A binder for this site has to handle grease and charge at once. The target, a beta-lactamase family protein from Thermosyntropha lipolytica, presents hydrophobic side chains mixed with acids and bases across a helix, strands and loops. An antibody Fv must cover the oily parts without burying a charge that has no partner. All structures and binding effects here come from computed models of the complex, and none is measured.

Target sequence: MISPSENMQGIMMIGFFIRPVLPRLYTLAVLLEQAGSGRIGLDEDYVLRAEDKYVQGTRVEGSGILKGMKPGKIYSYRELAYLMITASDNVAANIILDRIGFPIVNKNMLKYYFL

Starting antibody: VH: EVQLQESGPSLVKPSQTLSLTCSVTGDIIRILSISWIRKFPGNKLEYMGYIDIDGDTDYHPSLKSRISITRDTSKNQYYLQLNSVTTEDTATYYCASNQLSVWGAGTTVTVSS VL: DIVLTQSPATLSVTPGDSVSLSCRASQSVGIVLHWYQQKSHESPRLLIKYAAMSMSGIPSRFSGSGSGTDFTLSINSVETEDFGMYFCQQDLSFPPTFGGGTKLEIK

Residues are numbered sequentially along each chain, without an antibody numbering scheme. The starting design is the first running best.

## Round 1: CDR-H3 and CDR-L2

What do heavy-chain Gln99 to Met, light-chain Tyr50 to Met and light-chain Met53 to Glu do together?

Result: computed binding goes down sharply, and no reliable complex emerges. Gln99 normally lies against target Lys73 and Ile74, hydrogen bonding to the Ile74 backbone, which a methionine side chain cannot do. Tyr50 nestles among target Ile65, Tyr75, Glu79, Tyr82 and Leu83, while Met53 covers the helix at Arg78, Glu79 and Tyr82. Any of the substitutions could be responsible.

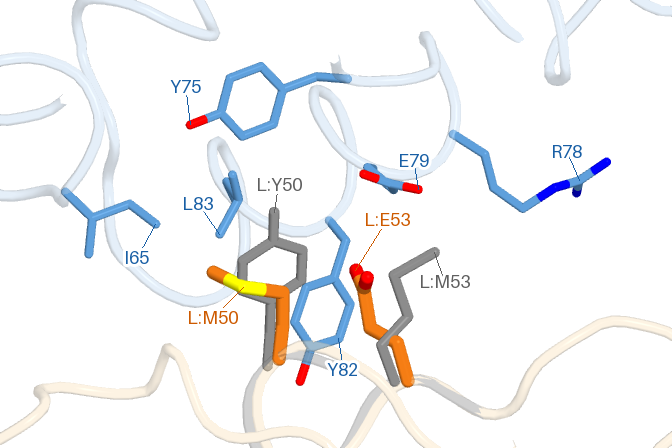
Light-chain Tyr50 to Met and Met53 to Glu, overlaid on the earlier pose near target Tyr75, Glu79 and Tyr82, with old side chains gray, new ones orange and target residues blue. Only one of the repeated predictions is pictured each time, with dashes for its possible hydrogen bonds; a bond that most other predictions lack is treated as absent in the text.

## Round 2: Arginine, leucine and glutamate

How about heavy-chain Gln99 to Arg, with light-chain Tyr50 to Leu and Asp91 to Glu?

Result: a steep drop in computed binding leaves the docking uncertain. Asp91, in CDR-L3, forms a salt bridge with target Lys73. Glutamate keeps the charge but changes its reach, arginine could repel that same lysine, and leucine removes a ring. Their effects cannot be separated.

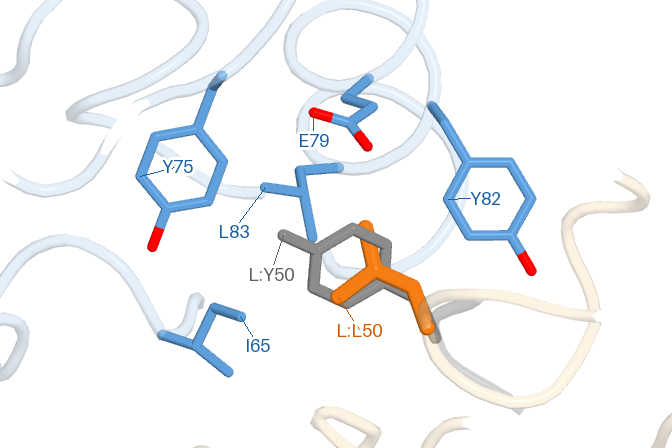
Light-chain Tyr50 to Leu beside target Ile65, Tyr75 and Tyr82.

## Round 3: A larger ring

What does light-chain Tyr50 to Trp do alone?

Result: computed binding goes down. Tryptophan still touches target Tyr75, Tyr82 and Leu83 and hydrogen bonds to Glu79. However, the packing on Ile65 and the backbone hydrogen bond to Tyr82 disappear, and heavy-chain Leu32 leaves target Asp45. The larger ring probably cannot sit as tyrosine does.

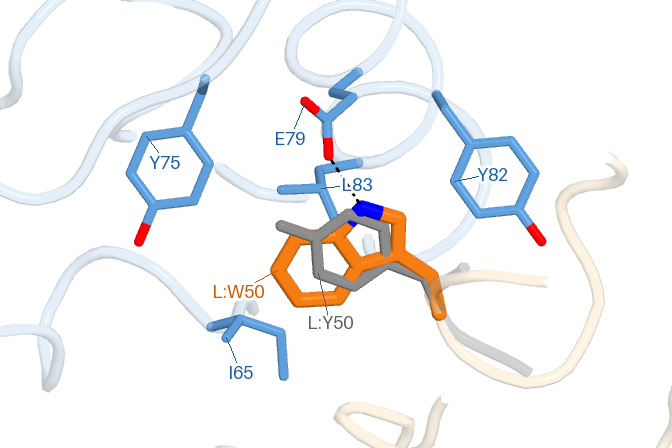
Light-chain Tyr50 to Trp among target Tyr75, Glu79, Tyr82 and Leu83.

## Round 4: A base in CDR-H3

How does heavy-chain Asn98 to Lys fare?

Result: down goes computed binding. Asparagine rests on target Ile74, whereas lysine only grazes Ile74, Tyr75 and Glu79, forming no salt bridge. Heavy-chain Arg30 gains a salt bridge to target Asp45 and heavy-chain Ile53 reaches Val47, but heavy-chain Leu32 loses Asp45 and Ile74, and heavy-chain Tyr50 loses its hydrogen bond to Lys70. A long, charged side chain seems to unsettle this hydrophobic spot.

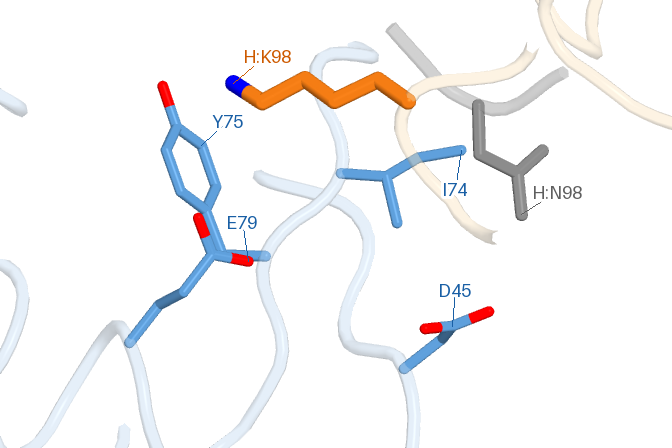
Heavy-chain Asn98 to Lys near target Ile74, Tyr75 and Glu79.

## Round 5: CDR-H1, framework and CDR-L2

What follows from heavy-chain Arg30 to Asp, plus light-chain Lys49 to Thr and Tyr50 to Val?

Result: computed binding falls a long way, with no trustworthy pose. The framework residue Lys49 gives up its salt bridge to target Glu79, and an acid replaces Arg30 near target Asp43 and Asp45. Both look unfavorable, but the lost ring could also explain the fall.

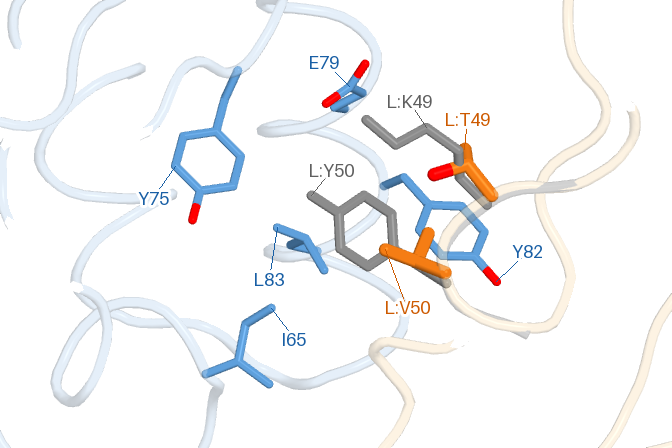
Light-chain Tyr50 to Val and Lys49 to Thr, overlaid on the earlier pose near target Glu79 and Tyr82.

## Round 6: Two polar replacements

What if heavy-chain Asp58 to Asn accompanies light-chain Tyr50 to Thr?

Result: again computed binding goes far down, and the model cannot place the antibody confidently. Asp58, in CDR-H2, only brushes target Lys70 at this stage. The extensive packing of Tyr50 seems the bigger loss, though neither substitution is isolated.

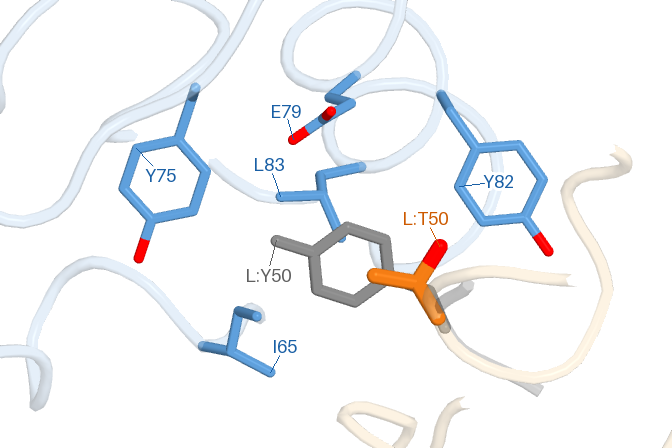
Light-chain Tyr50 to Thr, overlaid on the earlier pose beside target Tyr75, Tyr82 and Leu83.

## Round 7: A small hydroxyl side chain

What happens with only light-chain Tyr50 to Ser?

Result: computed binding plunges, and no dependable pose remains. Serine keeps a hydroxyl but presumably leaves the space between target Ile65, Tyr75 and the helix empty. Changing this position alone is enough to undo the predicted complex.

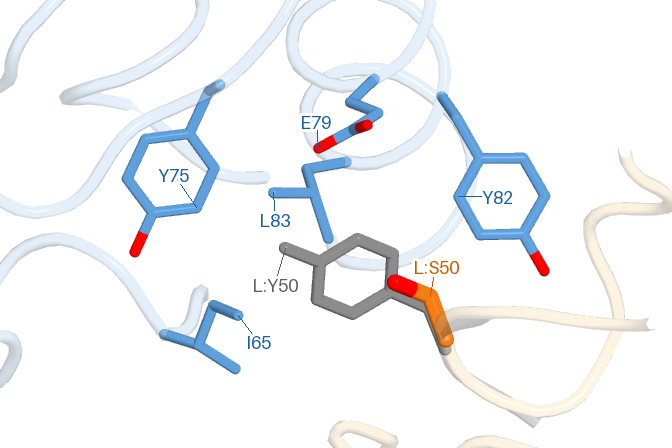
Light-chain Tyr50 to Ser, overlaid on the earlier pose near target Ile65, Tyr75 and Tyr82.

## Round 8: A branched hydrocarbon

And light-chain Tyr50 to Ile?

Result: the fall in computed binding is severe, with the docking unresolved. Isoleucine is oily but short and branched, so it probably cannot span target Ile65, Tyr75 and Tyr82 as a flat ring does. Hydrophobicity alone appears insufficient.

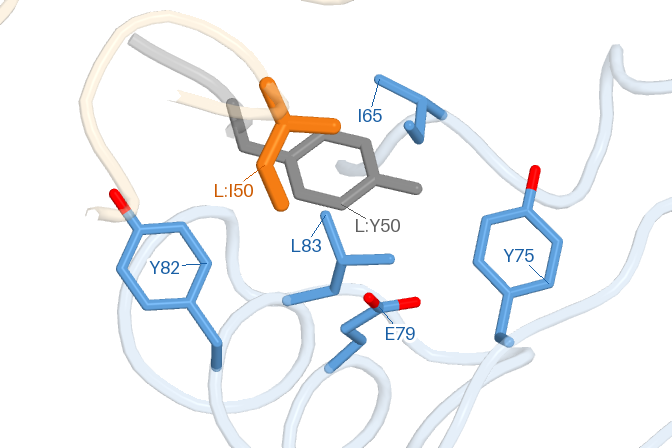
Light-chain Tyr50 to Ile beside target Ile65, Tyr75 and Tyr82.

## Round 9: A ring without its hydroxyl

Where does light-chain Tyr50 to Phe lead?

Result: computed binding goes up, making this the running best. Phenylalanine retains the packing on target Ile65, Tyr75, Glu79, Tyr82 and Leu83, along with the backbone hydrogen bond to Tyr82. Elsewhere, heavy-chain Tyr50 loses its hydrogen bond to target Lys70. No new contact explains the gain, but removing the hydroxyl may avoid burying an unpaired polar group.

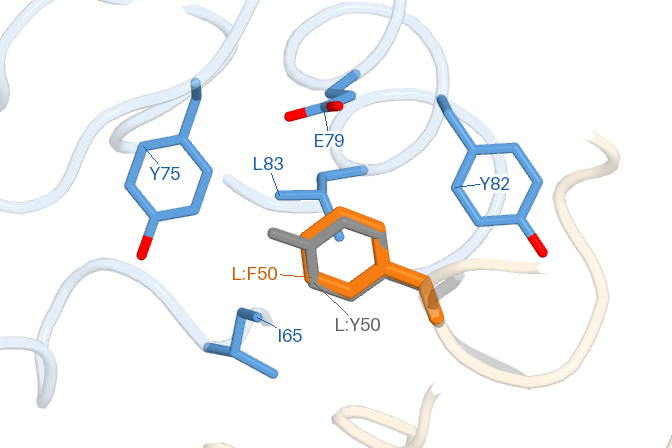
Light-chain Tyr50 to Phe among target Ile65, Tyr75, Glu79, Tyr82 and Leu83.

## Round 10: Charged and polar positions

What comes of heavy-chain Arg30 to Glu and Tyr50 to Phe, with light-chain Asp91 to Ser?

Result: computed binding goes down heavily, leaving no credible pose. Arg30 had been hydrogen bonding to the backbone of target Asp43, and Asp91 pairing with Lys73. Losing these plausibly matters more than altering heavy-chain Tyr50, which now scarcely reaches target Lys70, but the causes are entangled.

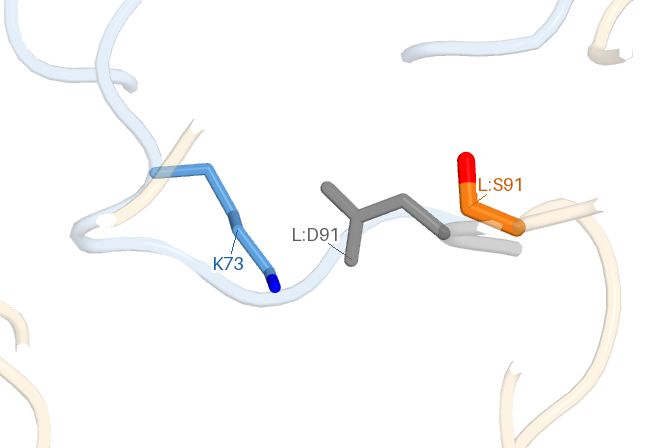
Light-chain Asp91 to Ser beside target Lys73.

## Round 11: The first loop of each chain

How do heavy-chain Ser33 to His and light-chain Gly30 to Gln perform?

Result: the pair sends computed binding up, and both join the running best. Serine hardly reached target Ile74, while histidine packs against it and hydrogen bonds to the Gly72 backbone. Glutamine reaches target Ile65 where glycine had no steady contact. Heavy-chain Arg30 also gains a salt bridge to target Asp45 as heavy-chain Leu32 leaves that residue. Both larger side chains seem to fill unused space, so neither gets sole credit.

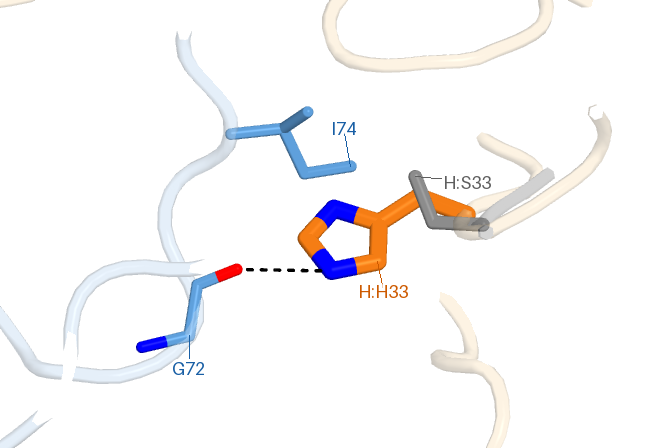
Heavy-chain Ser33 to His beside target Gly72 and Ile74.

## Round 12: An acid in CDR-H3

What about heavy-chain Asn98 to Asp with light-chain Ala52 to Val?

Result: computed binding drops dramatically, and the pose becomes unreliable. Aspartate resembles asparagine in shape but brings charge against target Ile74, near Asp45. Together with the lysine variant, this suggests the position prefers neutrality. However, valine could also crowd target Tyr82, which Ala52 just touches.

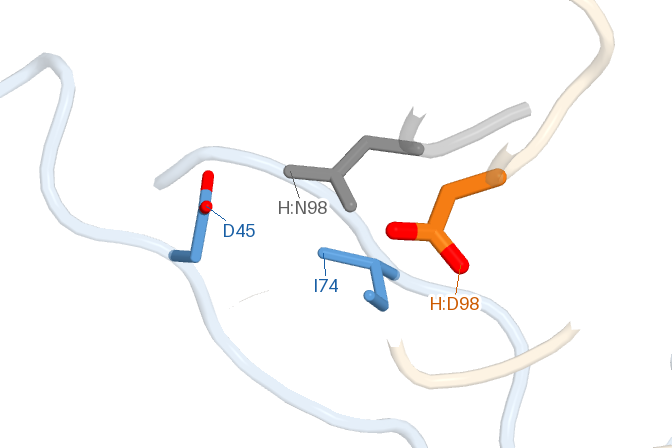
Heavy-chain Asn98 to Asp near target Asp45 and Ile74.

## Round 13: A shorter side chain in CDR-L1

What is the effect of light-chain Leu33 to Val?

Result: computed binding holds about level, and the running best keeps leucine. Neither residue touches the target consistently, which probably explains the indifference.

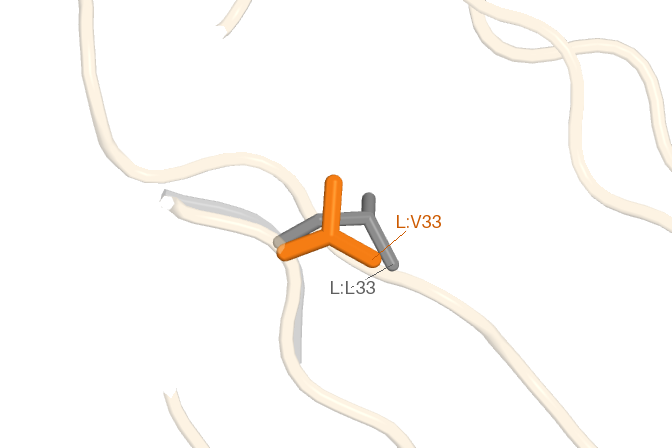
Light-chain Leu33 to Val, with no target residue close enough to draw.

## Round 14: CDR-H1 and CDR-H2

How do heavy-chain Ile31 to Pro, Leu32 to Phe and Ile53 to Ser work together?

Result: up goes computed binding, and all three enter the running best. Pro31 packs on target Val47 and Ile74, where isoleucine had no lasting contact. Phe32 only grazes Ile74, which leucine had packed against, and Ser53 lightly touches Val47. Heavy-chain His33 loses its hydrogen bond to target Gly72. Proline may shape the loop to cover this hydrophobic strand surface, but its contribution is not tested separately.

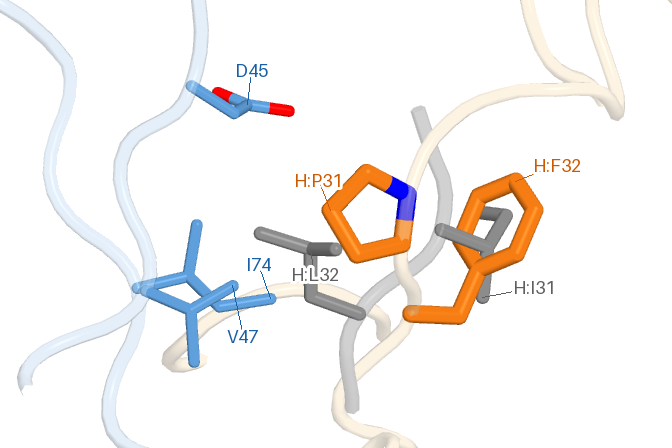
Heavy-chain Ile31 to Pro and Leu32 to Phe near target Asp45, Val47 and Ile74, with the old binder overlaid on the new pose.

## Round 15: An extra carbon in CDR-L1

What does light-chain Val32 to Leu bring?

Result: computed binding goes down. Both residues pack on target Ile65 and Met69, and light-chain Ile31 even gains contact with Ile65. The contacts do not explain the decline, though leucine may fit less comfortably.

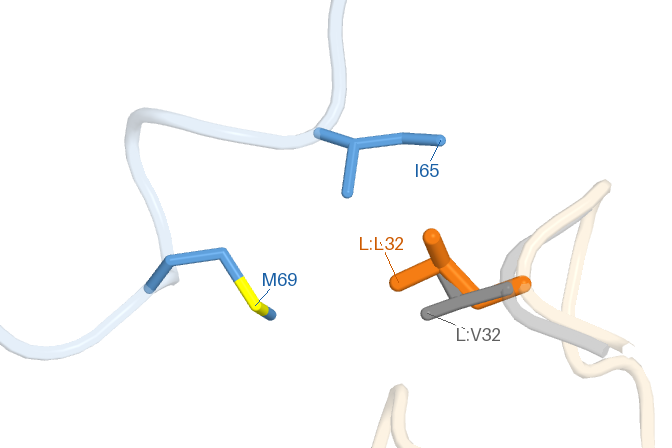
Light-chain Val32 to Leu against target Ile65 and Met69.

## Round 16: CDR-L1 and CDR-L3

What happens with light-chain Val32 to Ala, Asp91 to Tyr and Leu92 to Phe?

Result: a large decline in computed binding comes with no convincing pose. Alanine offers less to target Ile65 and Met69, tyrosine cannot form the salt bridge to Lys73, and phenylalanine adds bulk where Leu92 skims Met69. Any could contribute.

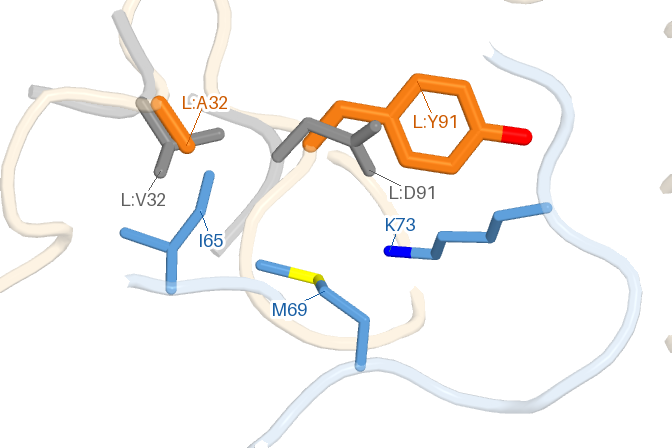
Light-chain Asp91 to Tyr and Val32 to Ala near target Ile65, Met69 and Lys73.

## What this target wants

The best design combines the substitutions from rounds 9, 11 and 14. Its computed binding is far above the start, and its interface is confidently modelled.

Final antibody: VH: EVQLQESGPSLVKPSQTLSLTCSVTGDIIRPFHISWIRKFPGNKLEYMGYIDSDGDTDYHPSLKSRISITRDTSKNQYYLQLNSVTTEDTATYYCASNQLSVWGAGTTVTVSS VL: DIVLTQSPATLSVTPGDSVSLSCRASQSVQIVLHWYQQKSHESPRLLIKFAAMSMSGIPSRFSGSGSGTDFTLSINSVETEDFGMYFCQQDLSFPPTFGGGTKLEIK

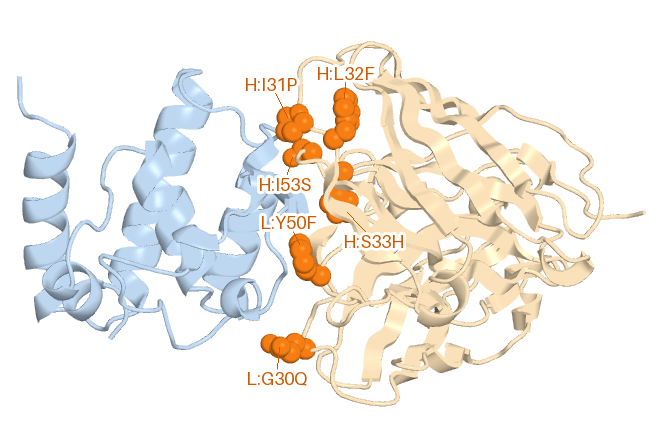
The whole final complex, with the target pale blue, the binder pale orange and side chains that differ from the start as orange spheres.

The predictions most clearly favor a six-membered aromatic ring at light-chain position 50, between target Ile65, Tyr75 and the helix. Phenylalanine leads tyrosine, while tryptophan and non-aromatic residues fare worse. Nearby, light-chain Met53 covers the helix, Gln30 lies against target Ile65, and the compact Val32 meets Ile65 and Met69.

Around target Ile74, the models favor close packing by uncharged heavy-chain residues: Pro31, His33 and Asn98, with Gln99 hydrogen bonding to the target backbone.

Complementary charges complete the interface. Heavy-chain Arg30 and Asp58 pair with target Asp45 and Lys70, and light-chain Lys49 and Asp91 with target Glu79 and Lys73. These were altered only alongside other substitutions, so their individual worth is uncertain. On balance, the predictions favor keeping those pairs and avoiding charge at heavy-chain position 98 or extra bulk at light-chain positions 32 and 50.